The target is a restriction system protein Mrr-like N-terminal domain-containing protein from Chloroflexota: MVSSDFNREDIEIAVLRAVIELGEKADIKEIYQRISSHLPKLSQQEVDKVVRWGKESLVQKDELRFNPLGSYDITDSGKLRVKQSSQT

The starting binder is a nanobody: EVQLVESGGGLVQTGDSLRLSCAASGSILVILNMAWFRQAPGKQRELVARVDWLGRAEYADFAKVRFTISRDTAKQTVYLQMSSLRPEDTAVYYCAVKGVRGRYWGQGTQVTVSS

The predicted pose of the binder on its target:
């Protein structure tokens, strides 16, 4: 790993994938841990960046929704995007 | 950029086994699936097996019984265990990785099966 400038779409798919794996509902700590485990070469700072920017961008796109109890729930549009990305 | 390094090819006899490996390295945040393709001289490149990020595997009909695809997520590595090799399995075997925005290919490793 040599760069901290990830493509926005890559970041978004990485976060969406993590939430799907966690049962379509995950708190921020679970998302951090899942991304760290899948990408062990990322530094803590890089993982923080992926998760922080990814969840914010996805909430704005309505691909994740923040639950006031502290979880992020994937929406139908978020699930569709990951499915379509895998096929193209 | 992503680099794919295949290994494990070679010259073997009918009935032998080989294990191909492909390690992905470089700046890739998401790997959606990893796959093996092959291309014999004068033929089109064809899928051998694919494994997605959820661990679900898909095989071509000729590979279903004799070949097994697997991956090591921590190493970003895909394997193809080939058993009961036949002369018609002779081909260049290519590793492929699907990222979010495209697919990356290795340079290939030759597998030659003599009778």

Residues are numbered sequentially along each chain, not by an antibody scheme. The site is mostly helical. In the binder's CDR1, L29 lies against a largely hydrophobic target patch of F6, D10, I11, A14, L39 and V50, while V30 meets I13 and A14. In CDR2, W53 covers target R17, I20, E21 and V82. In CDR3, R101 forms a salt bridge with target D10, and K98 hydrogen-bonds to the backbone of target S85 and T88.

All structures and outcomes here are computed, and none is an experimental measurement. Each mutant alters the parent, meaning the best binder so far.

## Mutant 1

What does L29F/L32F/R101G do to the starting design?

It is predicted to be strongly damaging. The mutant cannot be placed reliably, so only the old contacts offer clues. Glycine cannot keep the salt bridge to target D10, and the rings may fit poorly where leucines met the hydrophobic patch and target S85 and S86.

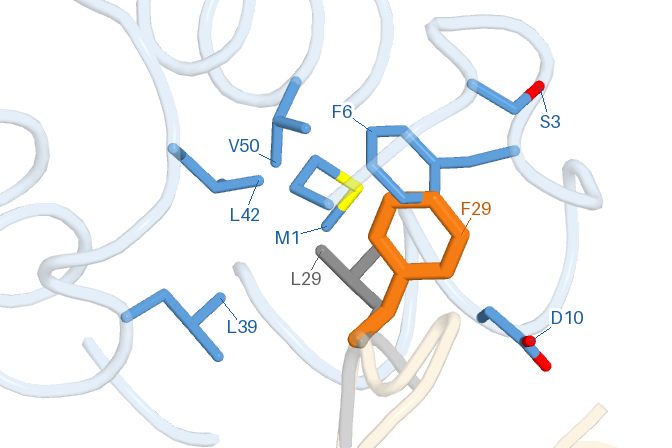
L29F is overlaid on the parent's pose, with the old side chain gray, the new one orange and target residues, including F6, L39 and V50, blue. Throughout, dashed lines are the polar contacts of just the one model drawn; the description keeps to bonds found in a majority of the models.

## Mutant 2

How does L29V/K98R/R101Q fare?

The prediction is severely damaging, with no dependable binding geometry. Valine probably reaches less far toward target F6 and L39, glutamine lacks the charge that paired with target D10, and arginine may not reproduce the lysine's backbone hydrogen bonds.

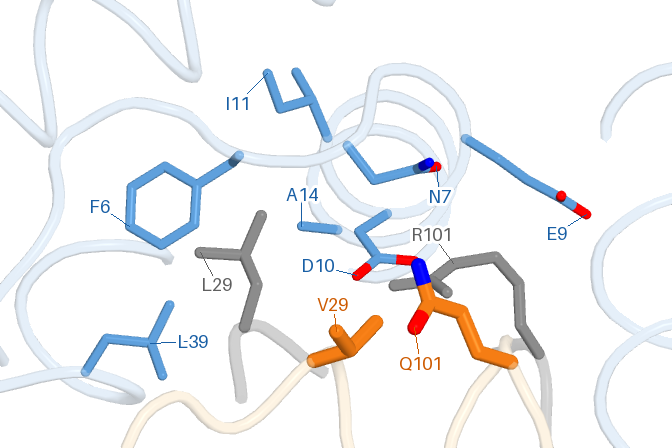
L29V and R101Q are overlaid on the parent's pose near target F6, N7 and D10.

## Mutant 3

What follows from L29R/L32D/V100A?

This set is predicted to be highly damaging, and its position on the target is uncertain. Charges replace two leucines that lay against the target, and burying them is probably costly. Alanine also offers less surface to target E9, D10 and I13.

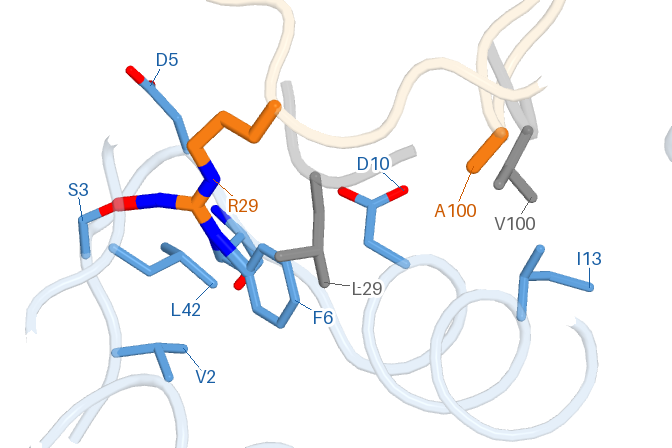
L29R and V100A appear with target F6, D10 and I13.

## Mutant 4

What is the effect of S27Q/I28F/W53F?

It is predicted to be strongly advantageous and becomes the parent. Binder I28 only grazed target L39, whereas F28 lies against F6, D10, I11, L39 and V50, taking over the first three from binder L29. F53 keeps the tryptophan's partners, and its neighbor L54 gains target I20 and E21, perhaps because the smaller ring leaves room. Q27 merely brushes target K41 and L42. No single mutation can be credited.

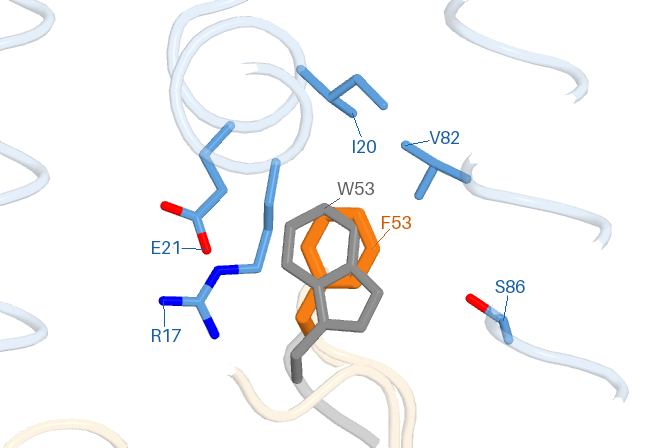
W53F is shown among target R17, I20, E21 and V82.

## Mutant 5

How does Q27T/N33W/G102R compare with this parent?

The combination is predicted to be advantageous and is carried forward. W33 keeps the asparagine's hydrogen bond to the backbone of target S86 and adds packing against that residue, while binder V100 gains a backbone hydrogen bond to target S85. Neither T27 nor R102 makes a lasting contact, so a snugger fit near the target's C-terminus is a plausible explanation.

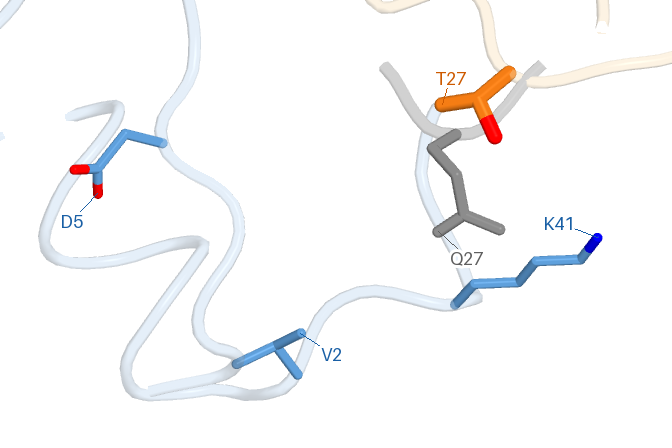
Q27T is shown with target V2, D5 and K41.

## Mutant 6

What happens with L29D/F53M/R101H?

A very damaging result is predicted, without a trustworthy pose. In this parent, L29 again contacts target F6, D10 and I11, so aspartate would put a negative charge beside hydrophobic residues and another acid. Histidine is unlikely to sustain the salt bridge, and methionine gives up the flat ring beside target R17.

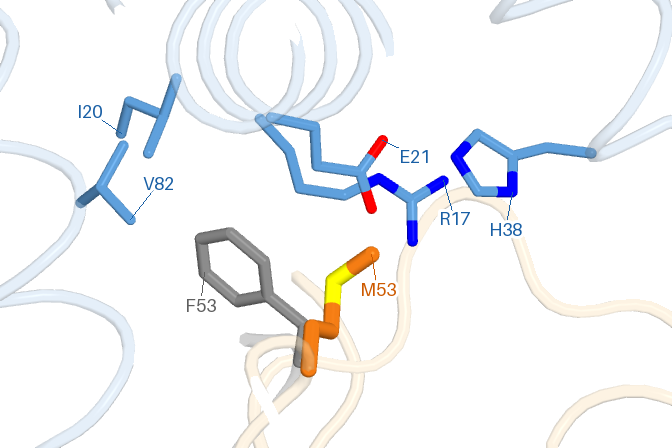
F53M is overlaid on the parent's pose beside target R17, I20, E21 and V82.

## Mutant 7

What should we expect from L29Y/K98H?

The pair is predicted to be severely damaging, and no clear placement emerges. Tyrosine may be too bulky and polar for the leucine's place by target F6 and I11. Histidine may be too short to reach the backbone of target S85.

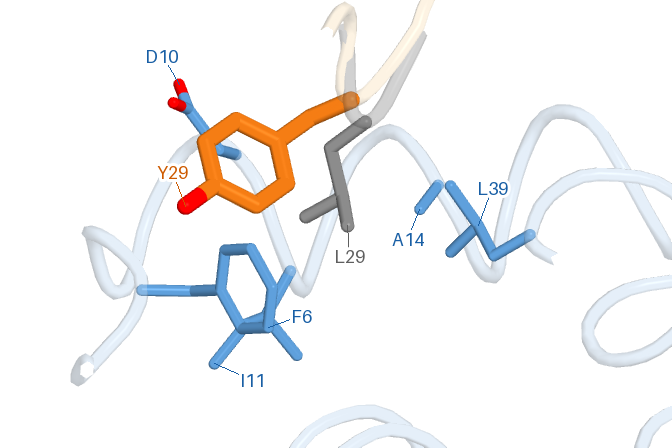
L29Y is overlaid on the parent's pose near target F6, I11 and L39.

## Mutant 8

Does V30I/L32I/F53Q help or hurt?

It is predicted to be strongly damaging despite new hydrogen bonds, from Q53 to target R17 and E21 and from the I32 backbone to R17. Position 53 loses target I20 and V82, and I30 trades target I13 and R17 for L39. Binder W33, L54 and V100 also lose contacts. The polar gains apparently do not repay the lost packing.

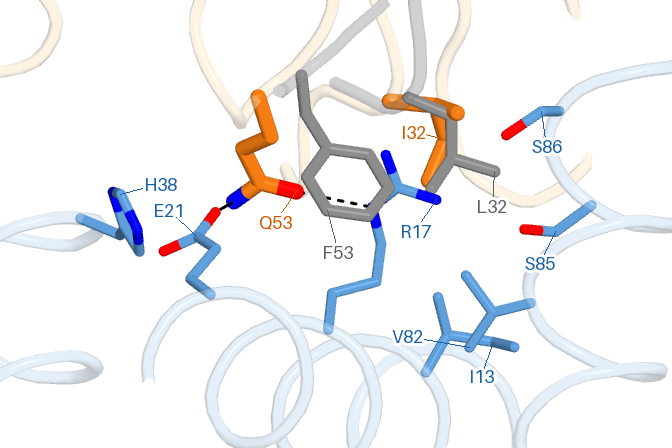
F53Q and L32I appear with target R17, E21, V82 and S86.

## Mutant 9

Where does V30W/L32H/R101S stand against the parent?

These mutations are predicted to be highly damaging. W30 reaches target A18, E21 and H38, and H32 meets target R17 and S86, but S101 has only a hydrogen bond to target D10 in place of the salt bridge. Binder W33, F53 and L54 lose packing against target S86, V82 and I20, respectively, suggesting that the large ring shifts the interface.

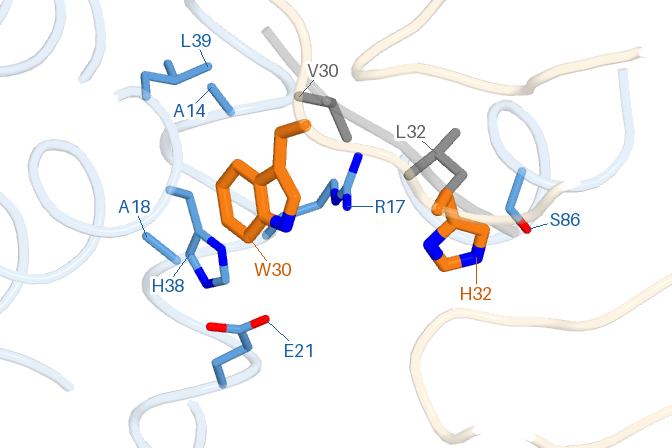
V30W and L32H are shown with target R17, E21, H38 and S86.

## Mutant 10

What comes of the aromatic swaps W33Y/F53W?

Together they are predicted to be very damaging. Y33 only skims target S86 and loses the hydrogen bond there, and binder V100 loses its bond to target S85. W53 keeps the phenylalanine's partners, but binder L54 leaves target I20 and E21, as though crowded out.

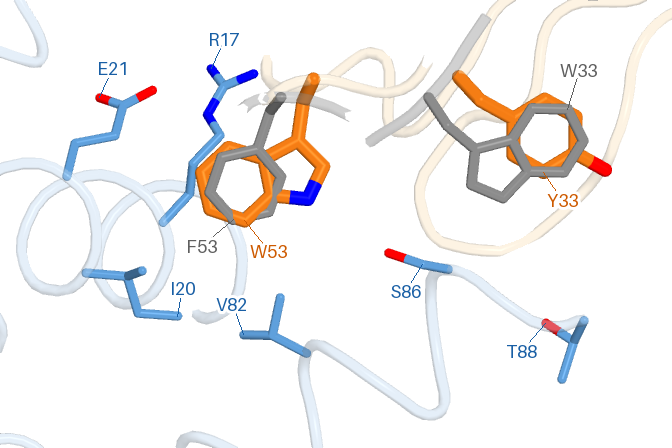
F53W and W33Y appear with target R17, I20, E21 and S86.

## Mutant 11

How does the binder respond to L29I/V30G/L32Y?

The change is predicted to be severely damaging and leaves the pose unresolved. Glycine removes the side chain that met target I13, A14 and R17 and may loosen CDR1. Isoleucine's earlier branch and tyrosine's bulk could also disturb the fit.

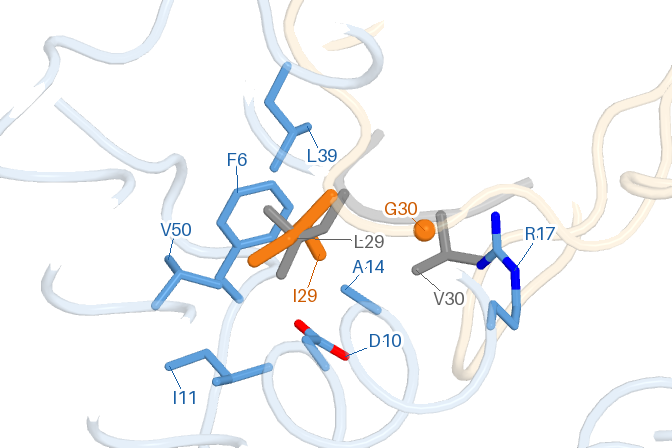
L29I and V30G are shown with target F6, I11, A14 and R17.

## Mutant 12

What does L29N/L32M/R103Y bring?

A strongly damaging effect is predicted, with no credible arrangement of the complex. Asparagine would bring a polar amide to the hydrophobic patch, and tyrosine may forfeit the hydrogen bond from binder R103 to the backbone of target T88.

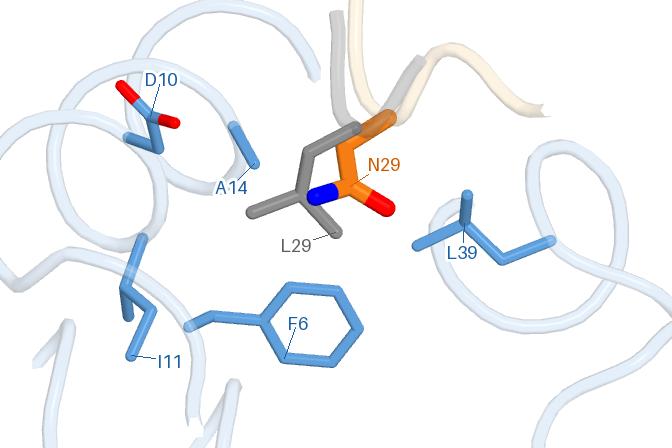
L29N is overlaid on the parent's pose near target F6, I11 and L39.

## Mutant 13

How do the polar replacements W33N/L54N/R103T perform?

They are predicted to be highly damaging, and the binder finds no convincing position. N33 occurred in earlier parents, so it seems unlikely to explain this alone. N54 probably suits target I20 less well than leucine, and T103 may fall short of target T88.

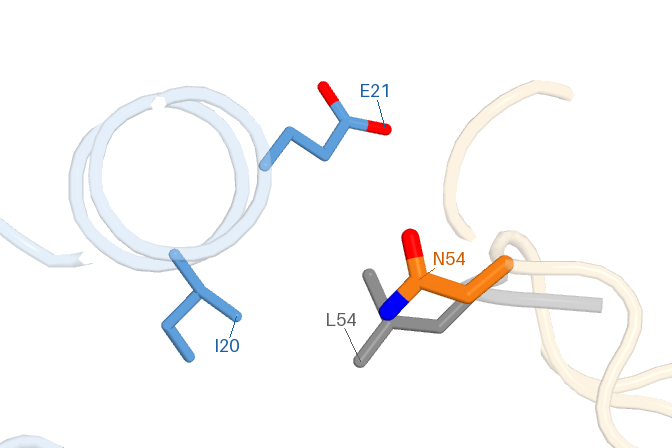
L54N is overlaid on the parent's pose beside target I20 and E21.

## Mutant 14

What results from T27F/L29M?

This pair is predicted to be advantageous and becomes the parent. Where T27 had no stable partner, F27 rests against target F6 and L39. M29 keeps target F6, D10 and L39 and adds A14, while giving up I11 and a backbone hydrogen bond to R17. A ring and a flexible chain may cover the patch better together, though their contributions cannot be separated.

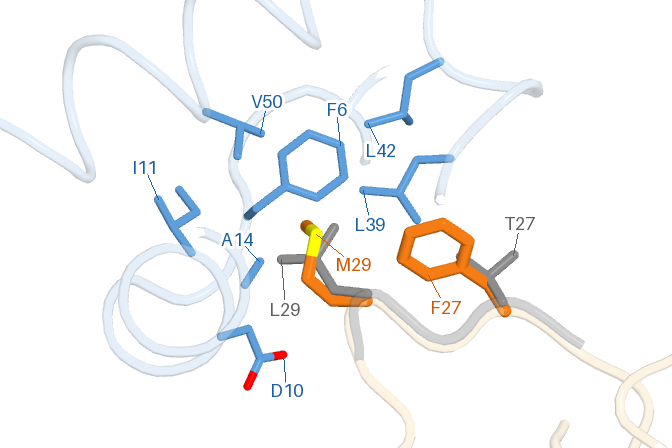
L29M and T27F appear with target F6, D10, A14 and L39.

## Mutant 15

What if F27S/M29L/F53W restores three starting residues?

The reversion is predicted to be strongly damaging. L29 recovers its earlier contacts and binder L32 gains target S86, but S27 loses target F6 and L39. With W53 present, binder L54 again parts from target I20 and E21, supporting the idea that tryptophan is too large here.

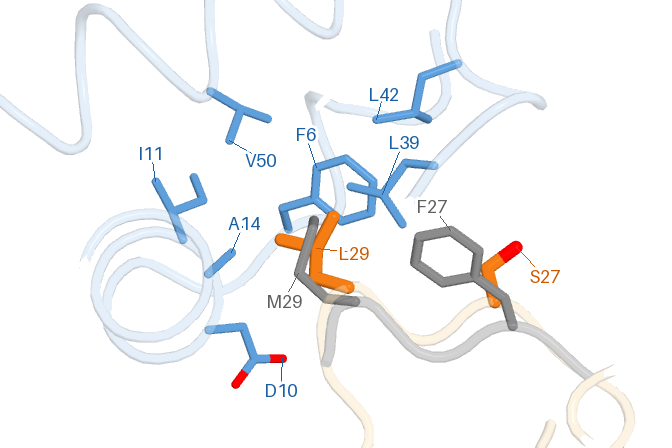
M29L and F27S are shown with target F6, I11 and L39.

## Mutant 16

How does L32T/K98G/R101N turn out?

It is predicted to be very damaging, and its pose is unreliable. Glycine removes the lysine that reached target S85 and T88, asparagine cannot form a salt bridge with target D10, and threonine offers target S85 less surface. CDR3 plausibly loses its hold on both ends of the target.

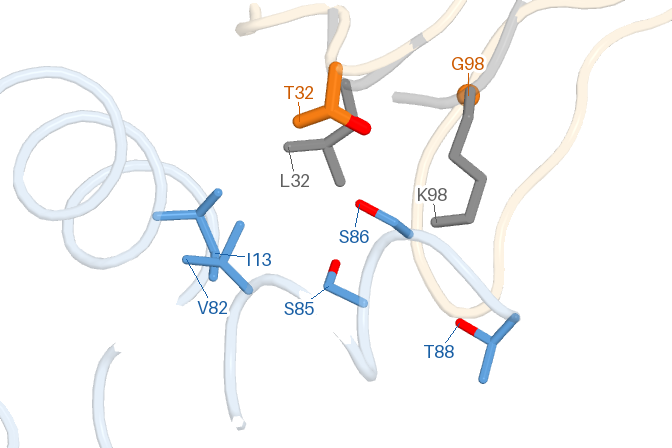
L32T and K98G are overlaid on the parent's pose near target S85, S86 and T88.

## What the target wants

The best design is mutant 14, which carries S27F/I28F/L29M/N33W/W53F/G102R relative to the start. The set is predicted to be strongly advantageous, and its interface is modelled with confidence.

Its sequence is: EVQLVESGGGLVQTGDSLRLSCAASGFFMVILWMAWFRQAPGKQRELVARVDFLGRAEYADFAKVRFTISRDTAKQTVYLQMSSLRPEDTAVYYCAVKGVRRRYWGQGTQVTVSS

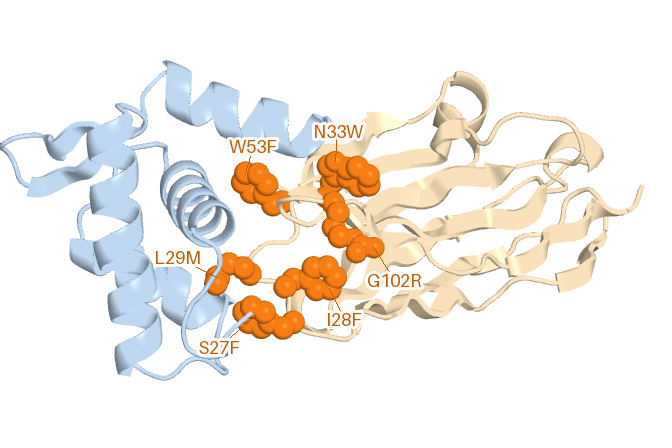
The whole final complex shows the target in pale blue, the binder in pale orange and side chains that differ from the start as orange spheres.

The predictions favor hydrophobic CDR1 side chains over target F6, I13, A14 and L39: an aromatic ring at binder position 27, methionine or leucine at 29, and a compact valine at 30. F28 and R102 are retained but are not among the final contacts, so their value is uncertain. In CDR2, the favored pairing is F53 with L54, which together cover target R17, I20, E21 and V82.

Near the target's C-terminus, binder L32 and W33 supply packing, while W33, K98 and R103 hydrogen-bond to the target backbone. At the other end, binder V100 supplies a small hydrophobic contact with target E9, D10 and I13, and the positive R101 complements D10.

The predictions disfavor charged, polar, aromatic or beta-branched residues at binder position 29, tryptophan at 53, loss of the long basic side chains at 98 and 101, and hydrogen bonds gained at the expense of packing. Every mutant combines several mutations, so each of these preferences remains an inference.